# Reshaping an antibody interface against an EFTu-like domain

A phenylalanine on one strand of the target, a translation elongation factor EFTu-like domain-containing protein, offers an aromatic ring around which an antibody can gather its heavy-chain loops. The binder considered here is an antibody Fv, and each step mutates the best design so far. All structures and effects on binding come from computation rather than measurement.

Target sequence: MAKTKEAEKLVGKVTHFFSNIDVAVINLSGSLKEGDEIRIMGGENTDFNQTVDSMQVDHKEVKSAKKGDEVGLKVKEKVREGYNVYKI

Starting Fv: VH: QVQLVQSGAEVKKPGSSVKVSCKASGYTALFYPYSWVRQAPGQGLEYLGIIYSALDIKNYNEKFKGRVTITADKSTSTAYMELSSLRSEDTAVYYCAREDYYSSSSPEGFEVWGQGTMVTVSS VL: DVVMTQSPLSLPVTLGQPASISCRSSQSLTDSDGYTDLYWFQQRPGQSPRRLIYEGSNLDSGVPDRFSGSGSGTDFTLKISRVEAEDVGVYYCMQDFGKPPTFGQGTKLEIK

Computed backbone of the complex, before any changes:
Amino acid sequence: MAKTKEAEKLVGKVTHFFSNIDVAVINLSGSLKEGDEIRIMGGENTDFNQTVDSMQVDHKEVKSAKKGDEVGLKVKEKVREGYNVYKI
Amino acid sequence: QVQLVQSGAEVKKPGSSVKVSCKASGYTALFYPYSWVRQAPGQGLEYLGIIYSALDIKNYNEKFKGRVTITADKSTSTAYMELSSLRSEDTAVYYCAREDYYSSSSPEGFEVWGQGTMVTVSS
Amino acid sequence: DVVMTQSPLSLPVTLGQPASISCRSSQSLTDSDGYTDLYWFQQRPGQSPRRLIYEGSNLDSGVPDRFSGSGSGTDFTLKISRVEAEDVGVYYCMQDFGKPPTFGQGTKLEIK
């Protein structure tokens, strides 16, 4: 399937992944809100979309996060440090 | 550097329950998940489950589902593991484990371990 | 569950000599991006486990460089280039690719 060029904005980079619970830690360079669609890409073969469901910042669940936050959120596929996060 | 300090040894009868605590020190104690692993005398290591209280996420090894309950208290930086319906086979050292925030690499899981809690189940 | 099988289970070694421990998994631990979810732990007598190696071959901070990890897919090796007295203990491999995480049976390293 050919990749579609959509209006994607880089909003963060994965800095950590907790594999047993499928939680990614993302250092944000843009804003995120509950319900946003994101695309996570990295490595040779990782490229998937998902909806932002729940997020935590500083051990508290939040509905929105801003540039500079480190956000923990559950992801549907395994990710690694350095993978990019785009808002669609 | 985070340190994990566990509650003291316990002697239990079959059919009872045990609750082991794991208290973290340091800044990152509230941010990271806590895993539980046990080791029967002279045996290897066995994973029990994990809690990430920031998002209310808990996963258990299916072998123990229904008997193990893992909880956390964010205000005291303490995780708990409770094992019910104890059997003699549950005699083991129980460890908590997590990552260290100040590690210089991109390390994953089981980096820092508590000192262990011996639980003995005997009649 | 992914089964982790170590060999040998008992490894007597002369001080200053190399040691090698094998670990085999029942399925590949290498993901589609080439990362390997294989870990090595050392448990000295009377102590908690200590992580030595993460992601197949990366040494944890403070681990002496006489330790090395290698392998991919289903076959992995921990090597100690020159065994020292402080290396006595039990060594475990662990996988964190499949759920739940699982450990090998352990390899007891002893000085002859």

Residues are numbered sequentially along each chain, not by an antibody scheme. At the start, the heavy chain covers target Phe18, Ile21 and Val23 and hydrogen-bonds to the neighbouring His16, Asn20 and Gln56. Light-chain Asp31, Asp37 and Glu55 form salt bridges with target Arg80.

## Light-chain S32L

The light-chain mutation S32L, in CDR-L1, leaves the modelled interaction about as strong as before. Serine and leucine both lie against target Asn45 and hydrogen-bond to it through their backbone, a bond that needs no particular side chain.

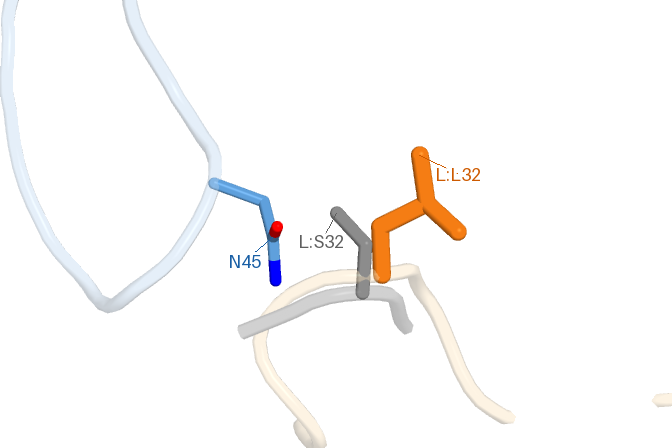
Light-chain S32L beside target Asn45, with the old side chain in gray, the new one in orange and the target residue in blue. Throughout, dashed lines are the polar contacts of just the one model drawn; the text goes by what most predictions agree on, which may be fewer bonds.

## Heavy-chain S106D

Heavy-chain S106D, in CDR-H3, makes little difference to predicted binding. The serine only grazes target Glu81, and the aspartate only grazes target His16, so the added charge appears to lack a firm partner. Serine stays.

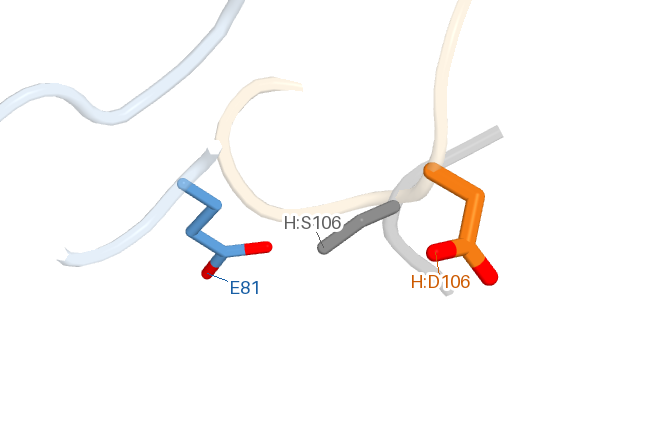
Heavy-chain S106D near target Glu81.

## Heavy-chain Y52V

With heavy-chain Y52V, in CDR-H2, the modelled interaction gets much weaker. The tyrosine rests against target Phe18, Ile21 and Val23 and hydrogen-bonds to Gln56. The variant cannot be placed reliably on the target, so its contacts are unknown, but valine lacks both the hydroxyl and the reach that this hydrogen bond probably requires.

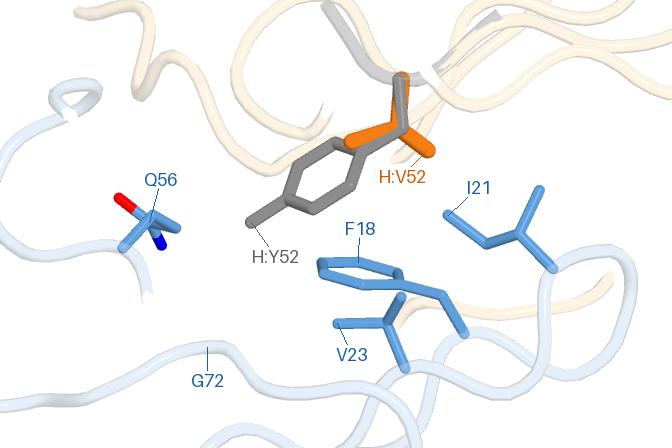
Heavy-chain Y52V laid onto the earlier design's pose, with target Phe18, Ile21, Val23 and Gln56.

## Heavy-chain Y32G

Heavy-chain Y32G, in CDR-H1, strengthens the modelled interaction and is carried forward. The tyrosine packs against target Phe18, which glycine scarcely reaches, but CDR-H3 gains contacts. Heavy-chain Tyr101 now meets target His16 and hydrogen-bonds to target Glu70, while heavy-chain Pro107 settles on target Phe17. Removing the bulky ring may give the neighbouring loop room to approach.

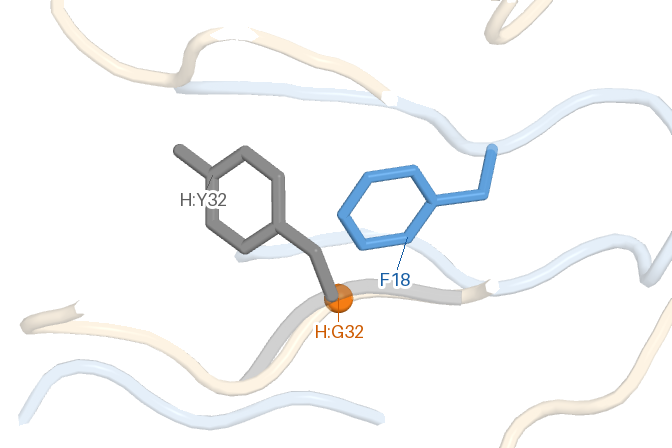
Heavy-chain Y32G beside target Phe18.

## Heavy-chain N59Y

The modelled interaction gets weaker with heavy-chain N59Y. This CDR-H2 asparagine hydrogen-bonds to the backbone of target Asn20, whereas tyrosine merely brushes Asn20 and Ile21. Heavy-chain Pro107 also loses contacts with target Phe17 and Ser19. A short amide seems better matched to this target loop than a long aromatic side chain.

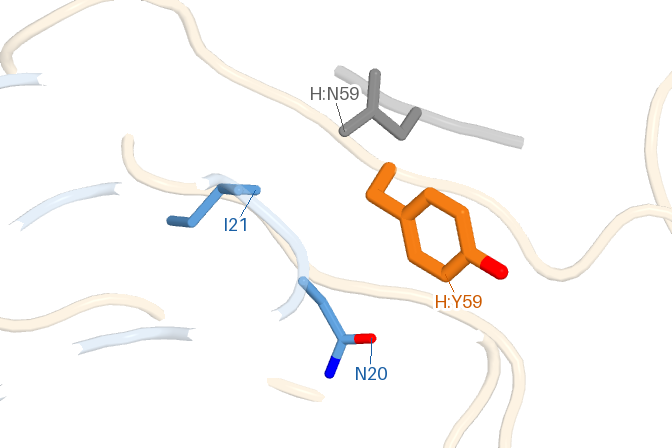
Heavy-chain N59Y with target Asn20 and Ile21.

## Heavy-chain A29R

After heavy-chain A29R, in CDR-H1, predicted binding is essentially unchanged, and alanine is retained. Either residue makes only glancing contact with target His59. Gains elsewhere, including a hydrogen bond from heavy-chain Tyr47 to target Asn20, may offset the contacts that heavy-chain Pro107 loses with target Phe17 and Ser19.

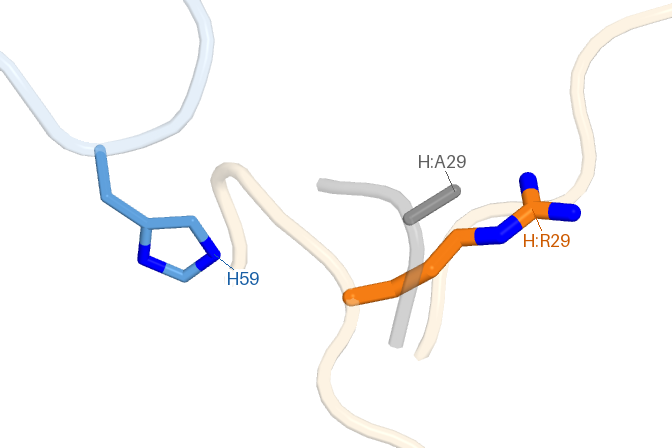
Heavy-chain A29R near target His59.

## Light-chain D33Y

Light-chain D33Y greatly weakens the modelled interaction. This CDR-L1 aspartate sits against target Gly43 and hydrogen-bonds to the backbone of Glu44, Asn45 and Thr46, as well as to the Thr46 and Tyr83 side chains. A compact carboxylate suits such a cluster of donors. No dependable binding arrangement emerges for the tyrosine variant, whose ring is probably too large to take the carboxylate's place.

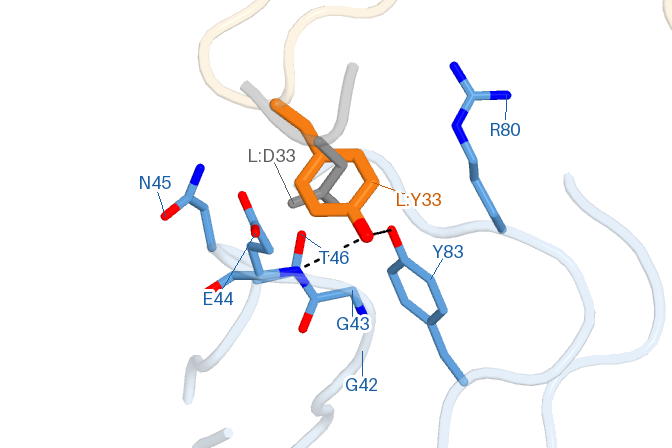
Light-chain D33Y with target Gly42 to Thr46, Arg80 and Tyr83.

## Light-chain Y35D

When CDR-L1 receives light-chain Y35D, the modelled interaction becomes much weaker. The tyrosine lies against target Arg80; aspartate keeps that contact and adds a salt bridge, so the local contacts do not explain the result. One possibility is that another carboxylate disturbs an already acidic loop, consistent with light-chain Asp33 losing its packing against target Gly43.

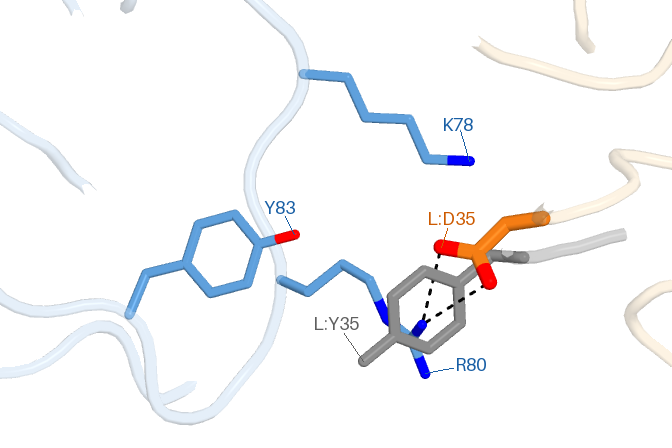
Light-chain Y35D with target Lys78, Arg80 and Tyr83.

## Heavy-chain P107L

Heavy-chain P107L, in CDR-H3, gives a weaker modelled interaction. Proline packs against target Phe17, and its backbone hydrogen-bonds to target Ser19. Leucine exchanges these contacts for a backbone hydrogen bond to target His16, which suggests that the loop sits differently without the constraint of the proline ring.

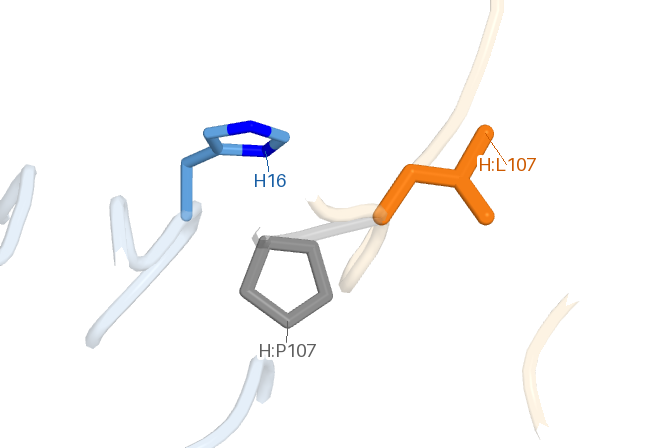
Heavy-chain P107L near target His16, with the old binder laid onto the new pose.

## Heavy-chain L55F

Predicted binding weakens sharply with heavy-chain L55F, in CDR-H2. Leucine lies along target Ser54, Met55 and Gln56, whereas phenylalanine keeps only Gln56 of these and reaches Gly72. The hydrogen bond from heavy-chain Tyr52 to target Gln56 also disappears, so the larger ring may disturb its neighbour as well as fitting less well itself.

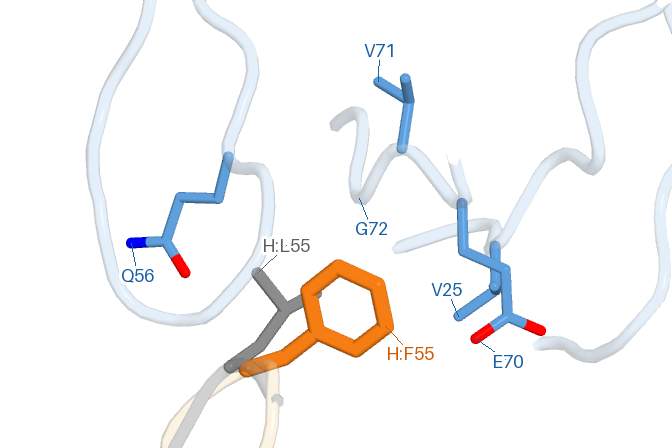
Heavy-chain L55F with target Val25, Gln56 and Gly72, the old binder laid onto the new pose.

## Light-chain K99Q

Light-chain K99Q, in CDR-L3, makes the modelled interaction far weaker. Lysine rests against target Asn20 and forms a salt bridge with target Asp22. The shorter, neutral glutamine retains only a faint contact with that asparagine, and the missing charge pair is the likeliest cause of the loss.

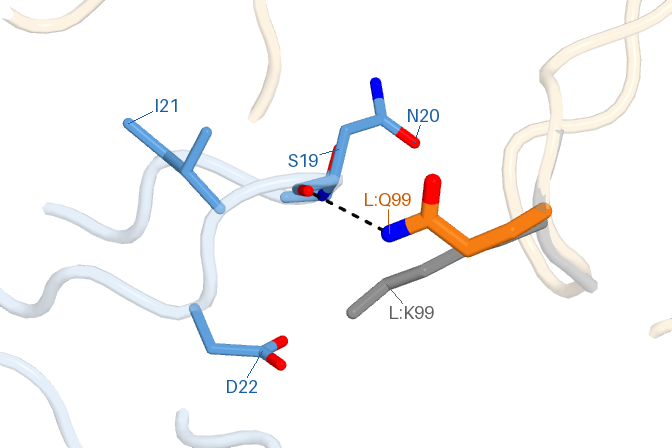
Light-chain K99Q with target Ser19, Asn20, Ile21 and Asp22.

## Heavy-chain Y52F

With heavy-chain Y52F, the modelled interaction gets much weaker. Phenylalanine preserves the packing against target Ile21 and Val23 but cannot hydrogen-bond to Gln56, and heavy-chain Tyr101 also loses its bond to target Glu70. Since valine and phenylalanine both lack the hydroxyl, the position appears to need that group, with the ring holding it in place.

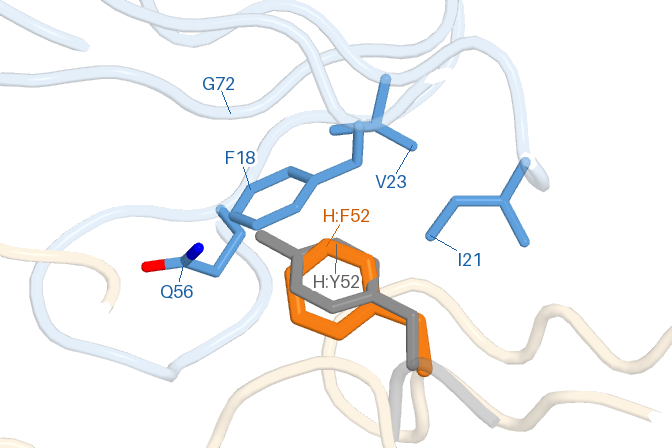
Heavy-chain Y52F with target Phe18, Ile21, Val23 and Gln56.

## Heavy-chain G109F

The modelled interaction gets stronger with heavy-chain G109F, which joins the best design so far. This CDR-H3 glycine has no consistent contact with the target, while phenylalanine packs against target His16. Heavy-chain Tyr101 gives up its own contact with that histidine, but heavy-chain Tyr47, Tyr52 and Leu55 gain contacts with target Asn20, Gln56 and Glu61, respectively. The benefit plausibly combines new aromatic packing with a wider adjustment of the interface.

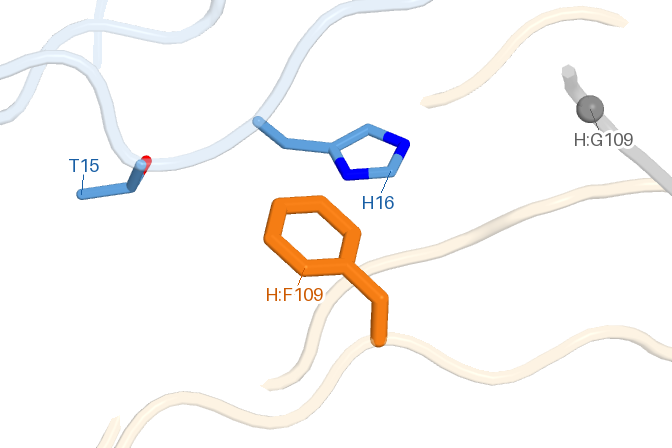
Heavy-chain G109F with target Thr15 and His16, the old binder laid onto the new pose.

## Heavy-chain L30P and P33A

Together, the CDR-H1 mutations heavy-chain L30P and P33A strengthen the modelled interaction, and both are kept. At position 30, proline retains leucine's contact with target His59, adds one with Asp58 and makes a backbone hydrogen bond to Gln56. At position 33, alanine keeps target Phe18 but lets go of Ile21. Heavy-chain Tyr101 also regains target His16 and hydrogen-bonds to Thr15. The loop may now follow the surface more closely, although this step cannot apportion credit between the mutations.

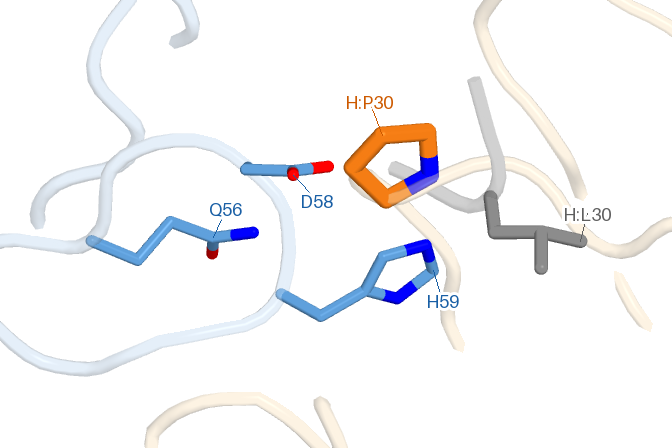
Heavy-chain L30P with target Gln56, Asp58 and His59.

## Heavy-chain Y101L

Heavy-chain Y101L, in CDR-H3, leaves the modelled interaction much weaker. Tyrosine spans target Thr15, His16, Phe18 and Val25 and hydrogen-bonds to the threonine. Leucine reaches only His16 and Val25, suggesting that hydrophobicity alone cannot replace a broad ring with a polar tip.

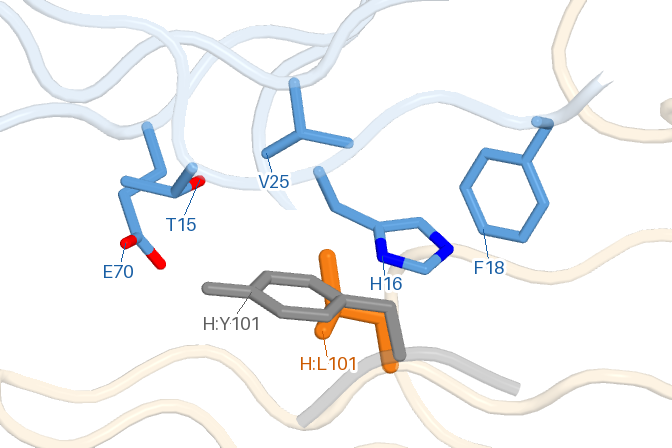
Heavy-chain Y101L with target Thr15, His16, Phe18, Val25 and Glu70.

## Heavy-chain T28N and F31V

Combining heavy-chain T28N and F31V in CDR-H1 greatly weakens predicted binding. Position 28 only skims target His59 with either side chain. Heavy-chain Phe31, however, contacts target Phe18, Val25, Gln56, Glu70, Val71 and Gly72, of which valine keeps just Phe18 and Val25. Heavy-chain Pro30 also loses its packing against target Asp58 and His59. Loss of the ring is the more plausible cause, but neither mutation is tested alone.

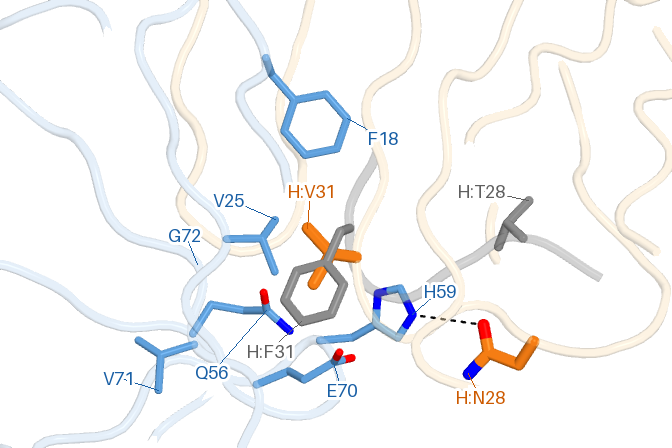
Heavy-chain F31V and T28N with target Phe18, Val25, Gln56, His59 and Glu70 to Gly72.

## Heavy-chain E99V

The modelled interaction becomes far weaker after heavy-chain E99V, in CDR-H3. Both side chains touch target Phe18, but only glutamate hydrogen-bonds to target His16. Heavy-chain Pro30 and Tyr52 lose packing contacts too, so this bond may help position the heavy chain as a whole.

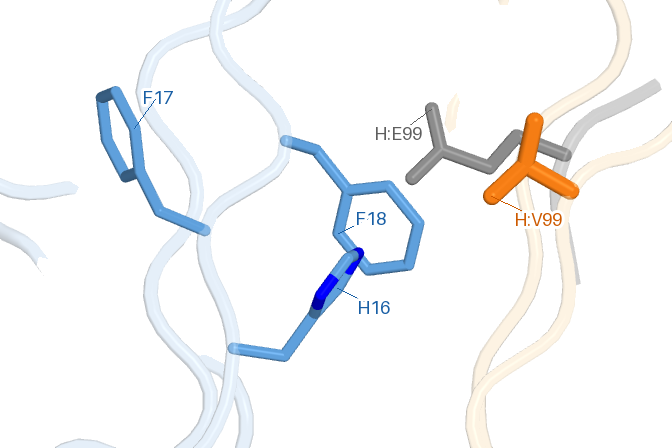
Heavy-chain E99V with target His16, Phe17 and Phe18.

## Heavy-chain I57V

Heavy-chain I57V, in CDR-H2, has no appreciable effect on the modelled interaction, and isoleucine stays. Valine still packs against target Ile21 but no longer reaches target Lys74, a contact that therefore seems dispensable.

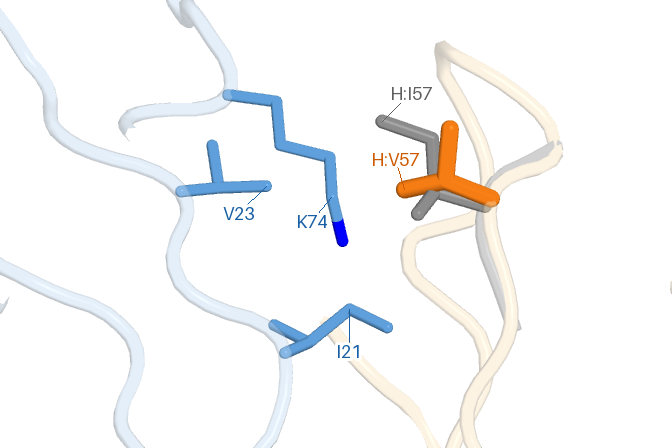
Heavy-chain I57V with target Ile21, Val23 and Lys74.

## The design carrying heavy-chain L30P, Y32G, P33A and G109F

The best design overall combines these four heavy-chain mutations with the original light chain. Its modelled interaction is much stronger than that of the starting Fv, and its interface is predicted with confidence.

Final Fv: VH: QVQLVQSGAEVKKPGSSVKVSCKASGYTAPFGAYSWVRQAPGQGLEYLGIIYSALDIKNYNEKFKGRVTITADKSTSTAYMELSSLRSEDTAVYYCAREDYYSSSSPEFFEVWGQGTMVTVSS VL: DVVMTQSPLSLPVTLGQPASISCRSSQSLTDSDGYTDLYWFQQRPGQSPRRLIYEGSNLDSGVPDRFSGSGSGTDFTLKISRVEAEDVGVYYCMQDFGKPPTFGQGTKLEIK

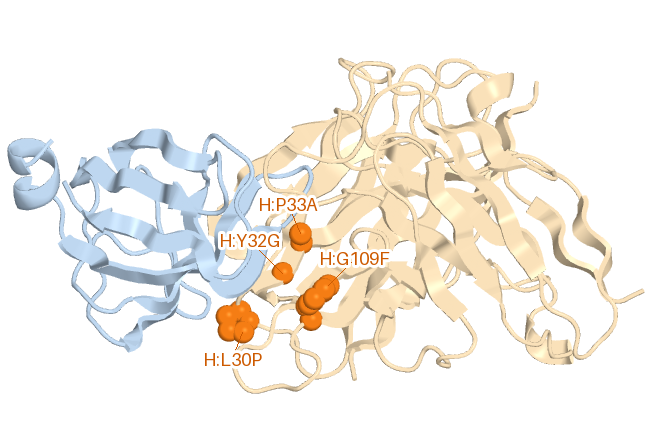
The whole final complex, with the target in pale blue, the binder in pale orange and the side chains that differ from the start as orange spheres.

The predictions favor a binder that covers the surface around target Phe18 and His16 with aromatic rings while satisfying the polar groups beside them. In the heavy chain, this means tyrosines at 52 and 101, hydrogen-bonded to target Gln56 and Thr15, and phenylalanine at 109 and probably at 31. Heavy-chain Glu99 and Asn59 supply hydrogen bonds to target His16 and Asn20, and heavy-chain Leu55 fits the target loop from Ser54 to Gln56. Loop shape also appears to matter, with the heavy chain favoring Gly32, Pro107 and the pairing of Pro30 with Ala33.

From the light chain, the predictions favor a small acidic residue at 33 for the target loop around Glu44, tyrosine at 35 against target Arg80, and a positive charge at 99 opposite target Asp22. Light-chain position 32 and heavy-chain positions 29, 57 and 106 tolerate the substitutions tried, without gain. The changes to avoid are those that put large rings in place of closely fitted smaller side chains, trim the rings that span the target's strands, remove a well-paired hydroxyl or charge, or trade the tyrosine beside target Arg80 for yet another acid.